# Fitting a nanobody to an exposed loop on a SnoaL-like protein

How do you grip a surface that is greasy in the middle and charged at its edges? Our target is a SnoaL-like domain-containing protein from Actinomycetes. The site is a loop displaying leucine, proline and phenylalanine in a row, with more nonpolar side chains on nearby strands and helices. An arginine and a glutamate border it, so a binder has to cover the nonpolar surface while accommodating charges of both signs.

The target sequence is: MSTDIKNKVLTCLELSGKGDFDALAPLLREDYVDHGLPFRTSTRAEWIAVARELPFPEMQIDIRRLVAEGDYVTMLSRRRLPTAGLDIAVADVFRLQDGLIAERWEVVEPVPDADAPDPVAGL

Our starting nanobody is: QWQLVESGGGLVQAGGSLRLSCTASGFTVSLVTMGWYRQTAGNEREWVAFITFFGLLLYADSVKGRFTISRDNAKNTVYLQMNSLKPEDTAVYYCAADDQARDKLSWGQGTPVTVSS

Predicted starting complex, target first:
């Protein structure tokens, strides 16, 4: 059911925002691959080691669309990190396998100033 | 083909400073996420600092407040300013670039840094 894999992705996001990577780890396959920036990783352990030191708890995430088709979940969001002046639109694609998150890609579009058009408007 | 050439390593006493440089060819540094890793003998490389193509600066907890990453687009060069150096910072430092077309990181040759107590 597409709701189950969407909820898995949402739970992963929630746990990363809390900094609870011990609870997050079992949601990922051991062979989890992350193609996203800043660090390409090829295992769950590698990704967790990096992710613990990233500013996920400070990141403001506004989810505009969450869509599941087959084994894939696509999330479109606007993300801000005010302390760093960061404002980006992000498309995340997650692949699920055996009920766990197996792989992730991202596409990032910078928003150069507060008055710039929202790349994900109307979603 | 992408090339990354590090320089600026050396021997320094604890509390001292060094500035590492990474000059790139084959690509434009402002269009690529770039950064620094370091490696001690018998261990895997560990990340130190990154500058993303969209301008986000990221630092490992062990170096926050002491190290600063920056880039000079005119010289196609990324820098790592290392202040308040500790013996634990002793490592070979590698410049890295995210080669998205080849789905891998591209690496420089490494520049050794030794921090004496």
């Amino acid at each position: 059911m597409s709701t189950d894999i969407k909820n898995k992705v949402l739970t992963c996001l929630e746990l990363s925002g809390k900094g609870d990577f011990d609870a997050l780890a079992p949601l990922l396959r051991e062979d989890y691959v992350d193609h996203g920036l800043p660090f390409r990783t090829s295992t769950r352990a590698e990704w967790i080691a990096v992710a613990r030191e990233l500013p996920f708890p400070e990141m403001q995430i506004d989810i505009r669309r969450l869509v599941a088709e087959g084994d894939y979940v696509t999330m479109l969001s606007r993300r801000r990190l005010p302390t760093a002046g960061l404002d980006i639109a992000v498309a995340d694609v997650f692949r699920l396998q055996d009920g766990l998150i197996a792989e992730r890609w991202e596409v990032v579009e910078p928003v150069p100033d507060a008055d710039a058009p929202d790349p994900v408007a109307g979603l | 083909q992408w090339q990354l050439v590090e320089s600026g390593g050396g021997l320094v006493q604890a509390g001292g400073s060094l500035r590492l440089s990474c000059t790139a060819s084959g690509f434009t540094v402002s269009l690529v996420t770039m950064g620094w890793y370091r490696q001690t003998a018998g261990n895997e490389r560990e990340w130190v600092a990154f500058i993303t193509f969209f301008g986000l600066l990221l630092y490992a907890d062990s170096v926050k407040g002491r190290f600063t990453i920056s880039r000079d687009n005119a010289k196609n060069t990324v820098y790592l300013q290392m202040n308040s150096l500790k013996p634990e910072d002793t490592a070979v430092y590698y410049c890295a670039a995210d080669d998205q077309a080849r789905d891998k990181l591209s690496w420089g040759q490494g520049t050794p840094v030794t921090v004496s107590s």

Every structure and binding outcome here is computed by a predictive model, not measured. Numbering is sequential along each chain and follows no antibody scheme.

At the start, the binder's Trp47, Phe50 and Leu58 cover the region around target Pro38, Phe39 and Leu54. Its Phe53 and Phe54 reach the strands, while its Asp98 and Asp103 form salt bridges with target Arg40. Each mutant is made from the best design so far and compared with it.

## T52L/L56F

We begin in CDR2 with T52L/L56F, and predicted binding is reduced. Leu52 finds target Pro38, where threonine had no stable partner, but position 56 trades target Leu86 for Pro55. The binder's Trp47, Phe50 and Phe54 also lose some packing, which suggests that the larger pair shifts how the nanobody sits. We keep the starting design.

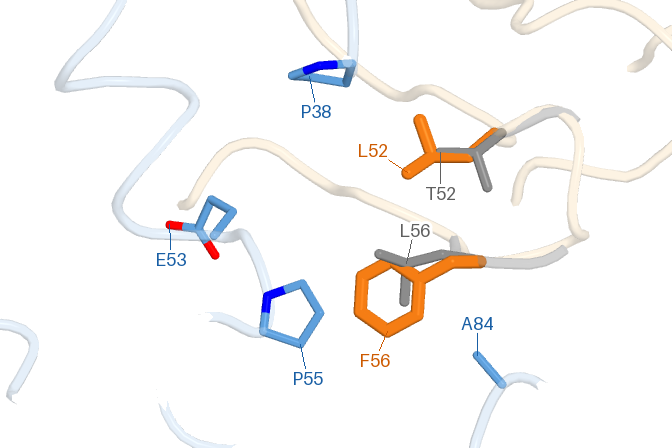
T52L/L56F near target Pro38, Glu53, Pro55 and Ala84, with the old binder laid onto the new pose, old side chains gray, new ones orange and target residues blue. Each close-up shows one of several predicted models, with close polar atoms joined by dashes; the text counts only contacts that most of the models share.

## T52W/D98Q

With T52W/D98Q, predicted binding is greatly reduced. This mutant has no reliable modelled placement, so we cannot inspect its contacts. Glutamine removes the charge that paired with target Arg40, and tryptophan may be too bulky at 52; either could be responsible.

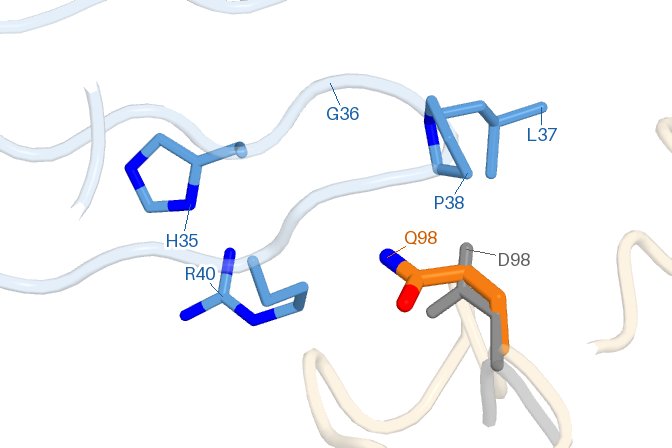
D98Q beside target His35, Gly36, Leu37, Pro38 and Arg40.

## T33V/F53L

Next comes T33V/F53L, which sharply reduces predicted binding. The binder's Thr33 had rested on target Leu37 and Pro38, and its Phe53 on Leu37 and Val108. The new complex is too uncertain to tell us whether the missing hydroxyl or the missing ring matters more.

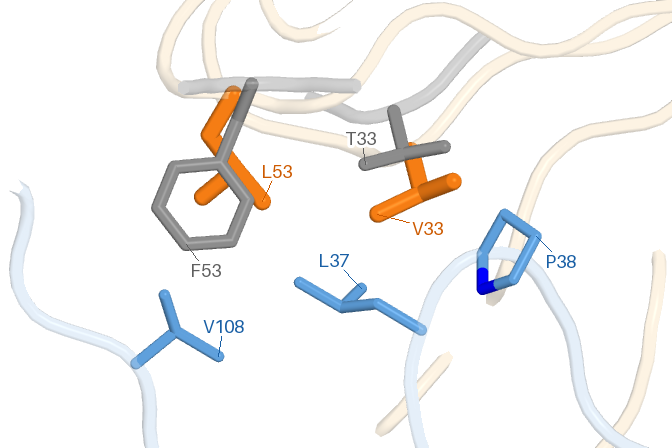
T33V/F53L with target Leu37, Pro38 and Val108.

## T33Y/D103Y

The mutant T33Y/D103Y has reduced predicted binding. Tyr33 lies against target Gly36 and Leu37 and hydrogen bonds to Glu106, but leaves Pro38. Tyr103 only grazes target His35 and Arg40, where aspartate made a hydrogen bond and a salt bridge. Packing is lost elsewhere too, so the new hydrogen bond apparently cannot cover the combined cost.

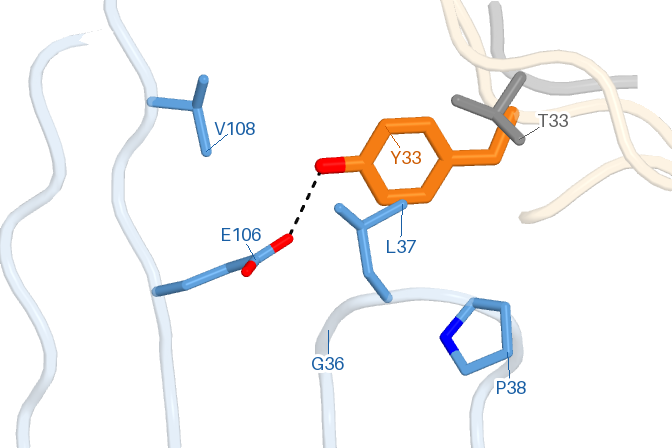
T33Y among target Gly36, Leu37, Pro38, Glu106 and Val108.

## R102N/L105T

Now take R102N/L105T in CDR3: predicted binding is improved. Position 102 has no lasting target contact before or after. Thr105, however, settles against target Phe39, which leucine did not engage, and the binder's Thr33 and Ala96 join it there. A smaller residue may let the ring nestle closer, although this pair alone cannot assign the credit. We carry both mutations forward.

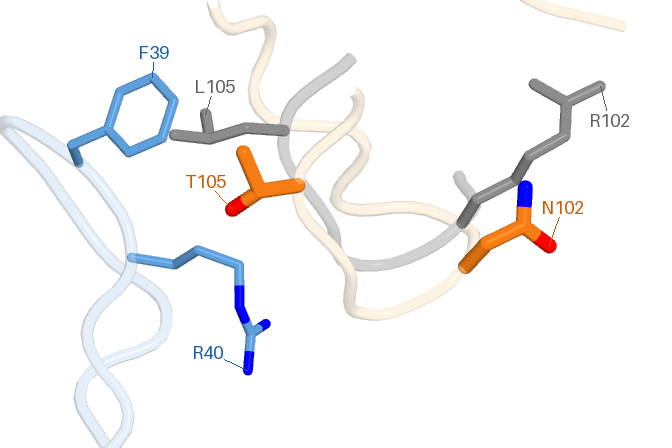
R102N/L105T with target Phe39 and Arg40.

## L56F

On that background, L56F alone greatly improves predicted binding. Leu56 was only brushing target Ala84 and Leu86; phenylalanine packs against both, and the binder's Phe50 gains target Val50. The larger ring plausibly spans a nonpolar gap that leucine left open. Notice that in our first mutant the same ring went to target Pro55, so its destination seems to depend on the surrounding sequence. We keep Phe56.

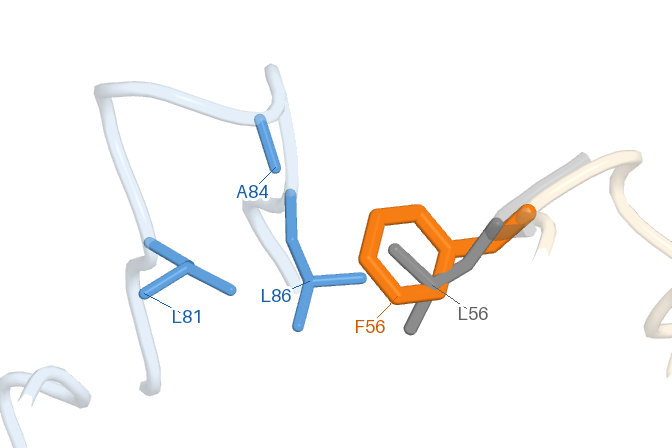
L56F beside target Leu81, Ala84 and Leu86.

## A97I/K104R

Back in CDR3, A97I/K104R strongly reduces predicted binding. The original alanine and lysine only skimmed target Phe39 and Arg40, respectively, and the mutant cannot be placed with confidence. Extra bulk might disturb the binder's loop, but the contacts offer no explanation.

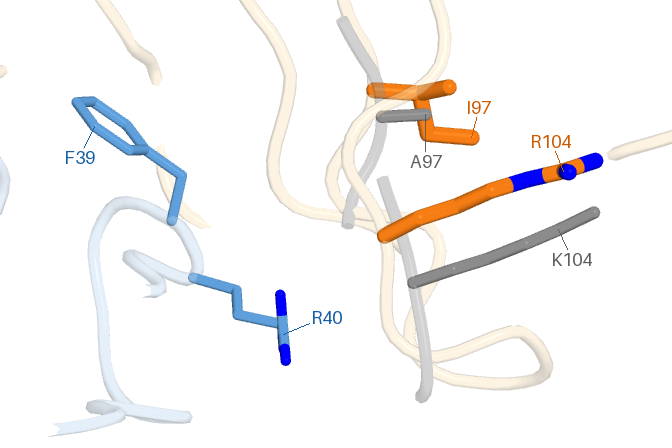
A97I/K104R near target Phe39 and Arg40.

## T52L/L57I

With T52L/L57I, predicted binding is improved. Thr52 by now touches target Leu37, and leucine extends that coverage to Pro38, while the binder's Phe53 regains Leu37 and Val108. Position 57 has no steady target partner in either form. Leucine seems a natural match for this nonpolar patch, but it also appeared in our first mutant, so context or an indirect effect of Ile57 may matter. Both mutations join the best design so far.

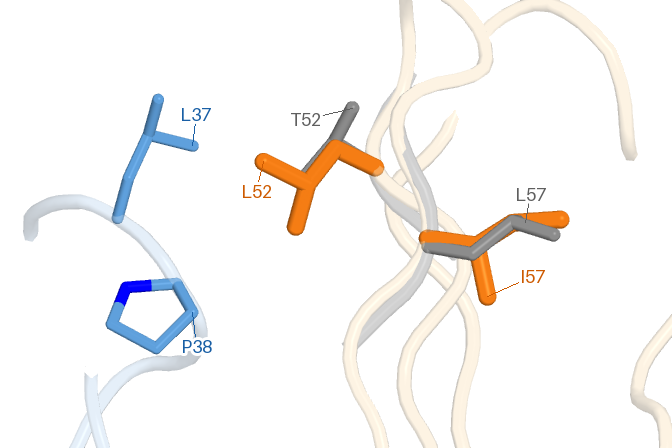
T52L/L57I with target Leu37 and Pro38.

## I57P/T105V

For I57P/T105V, predicted binding is greatly reduced. Val105 still meets target Phe39 and adds Arg40, and Pro57 stays out of contact. Yet the binder's Phe50, Leu52 and Phe53 lose target Pro38, Leu37 and Val108, respectively. Proline may distort the CDR2 backbone, though losing the threonine hydroxyl could also contribute.

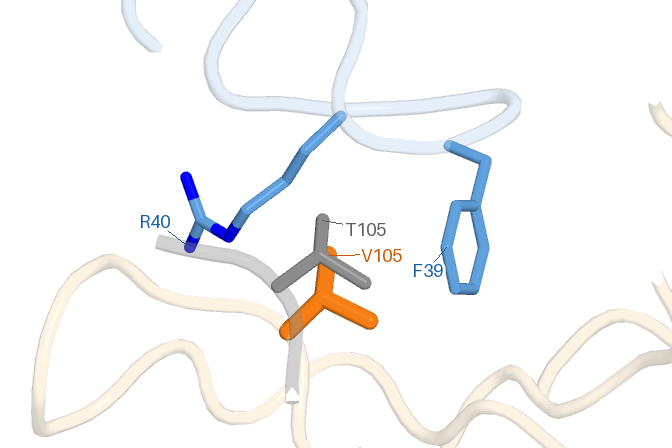
T105V beside target Phe39 and Arg40.

## F53W

Enlarging a ring with F53W leaves predicted binding essentially unchanged. Tryptophan gives up target Leu37 and Val108 for Pro110, and the binder's Asp98 gains a hydrogen bond to the backbone of target Arg40. It looks like an even trade, and Phe53 stays.

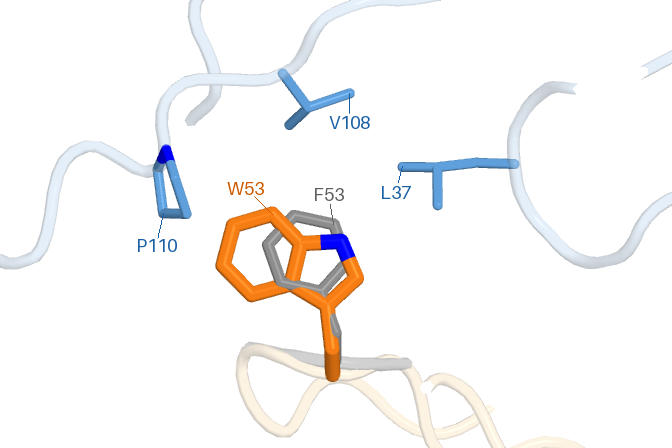
F53W with target Leu37, Val108 and Pro110.

## T105L

T105L restores the original leucine, and predicted binding is sharply reduced. Leu105 loses target Phe39 and merely grazes Arg40. The binder's Thr33 and Asp98 come away from Phe39 as well, and its Gln100 loses a hydrogen bond to the backbone of target His35. This mutant isolates position 105: threonine matters in its own right, probably because it fits where leucine cannot.

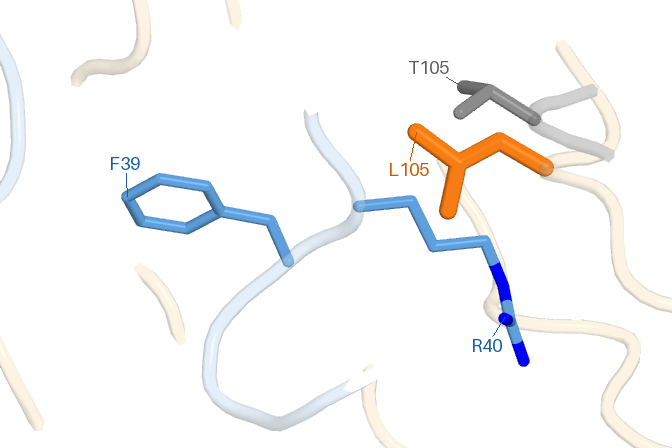
T105L near target Phe39 and Arg40.

## D103E

When D103E lengthens an acidic side chain, predicted binding is about the same. Glutamate rests against target His35 but makes neither aspartate's hydrogen bond to it nor the salt bridge to Arg40. Those polar links therefore appear replaceable, at least here. We retain Asp103.

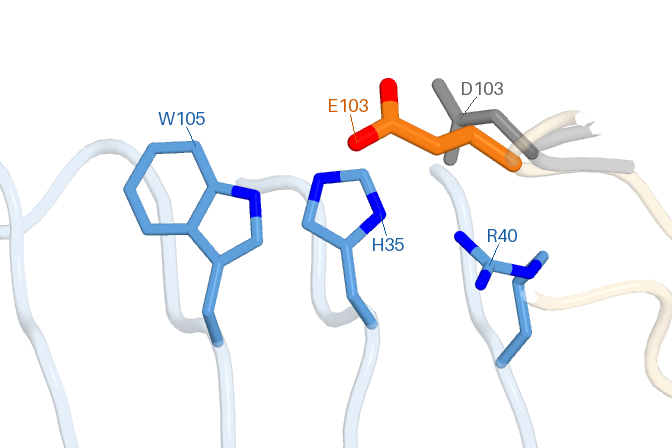
D103E with target His35, Arg40 and Trp105.

## S30G

In CDR1, S30G leaves predicted binding effectively unchanged. Neither serine nor glycine holds a contact with the target, consistent with a position outside the interface. Ser30 remains.

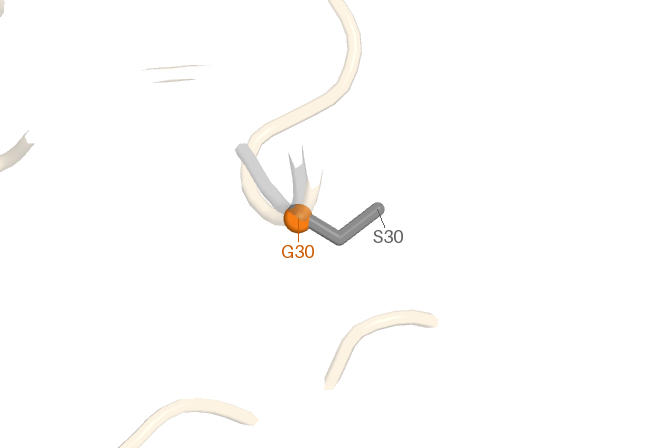
S30G, with no target residue close enough to be drawn.

## D98T

The single mutation D98T greatly reduces predicted binding. Asp98 packed against target Phe39 and Arg40 and paired with the arginine's charge; threonine hardly reaches either. Compare this with D103E. Both aspartates bridge to the same arginine, but the one at 98 seems harder to spare, with the caution that D103E kept its negative charge.

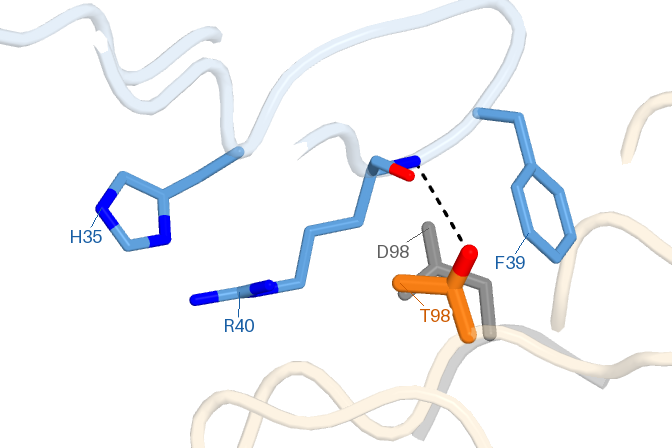
D98T beside target His35, Phe39 and Arg40.

## F50I/D98Q

With F50I/D98Q, predicted binding is strongly reduced. Ile50 keeps phenylalanine's partners, target Pro38 and Phe39, while Gln98 holds Phe39 but lets go of Arg40. The lost salt bridge fits what we just saw, although the smaller side chain at 50 may share the blame.

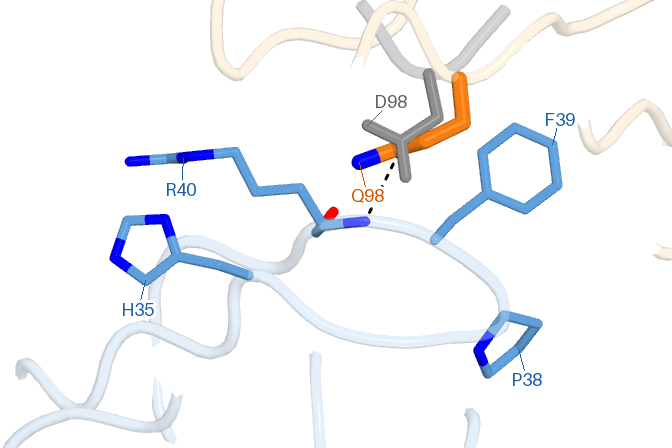
D98Q with target His35, Pro38, Phe39 and Arg40.

## F50M/D99Q

F50M/D99Q brings a large reduction in predicted binding. Methionine still touches target Pro38 and Phe39, while position 99 loses its charge and a glancing contact with target Arg40. Elsewhere, the binder's Phe54 leaves target Leu37 and its Leu58 leaves target Leu54. A flexible chain may support these neighbours less well than a ring, but we cannot separate that from the charge change.

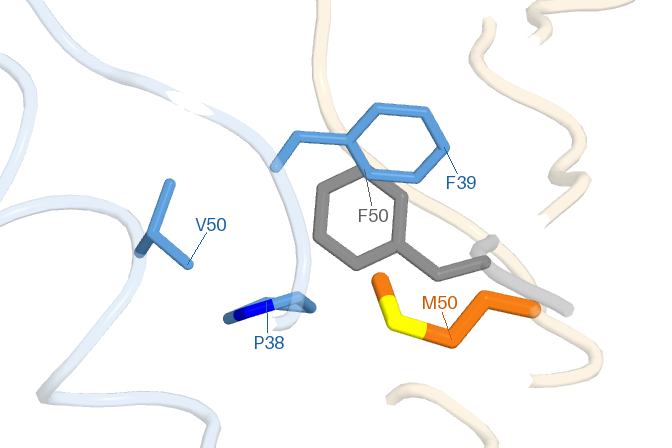
F50M beside target Pro38, Phe39 and Val50.

## F50I/L52I

For F50I/L52I, predicted binding is greatly reduced. Ile50 retains target Pro38 and Phe39, Ile52 retains Leu37 and Pro38, and target Val108 passes from the binder's Phe53 to its Phe54. The contacts alone do not explain so large a drop. Shape may, since isoleucine branches close to the backbone and can touch the same partners while fitting them less snugly.

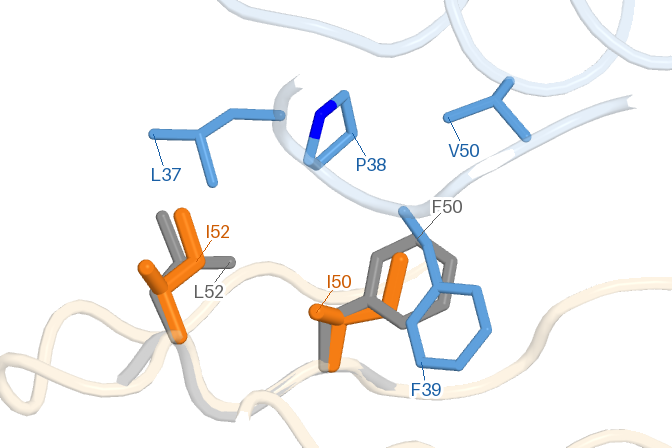
F50I/L52I with target Leu37, Pro38, Phe39 and Val50.

## T52L/L56F/L57I/R102N/L105T

The best design overall carries T52L/L56F/L57I/R102N/L105T. Its predicted binding is greatly improved over the start, and its interface is modelled with confidence.

Its sequence is: QWQLVESGGGLVQAGGSLRLSCTASGFTVSLVTMGWYRQTAGNEREWVAFILFFGFILYADSVKGRFTISRDNAKNTVYLQMNSLKPEDTAVYYCAADDQANDKTSWGQGTPVTVSS

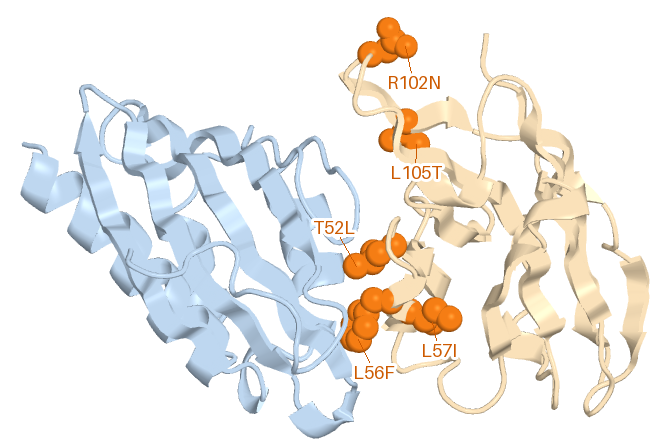
The whole final complex, with the target pale blue, the binder pale orange and side chains that differ from the start as orange spheres.

So what does this target want? The predictions favor a close nonpolar fit around its Leu37, Pro38 and Phe39. On the binder, that means phenylalanine at 50, leucine at 52 and a compact threonine at 105, supported by Thr33, Tyr37, Leu58 and Ala96, with Trp47 on the adjoining target helix. They also favor aromatic rings at binder positions 53, 54 and 56, covering the target's Ala84, Leu86, Ile88, Val108 and Pro110. At the edge, they favor aspartate at 98, facing target Arg40.

The clearest evidence, from single mutations, supports the binder's Phe56, Asp98 and Thr105, while Gly30, Trp53 and Glu103 are tolerated. The predictions argue against leucine at 105 and against neutral replacements for Asp98. Less directly, because the mutations came in pairs, they also argue against proline at 57 and against trading the ring at 50 for an aliphatic side chain.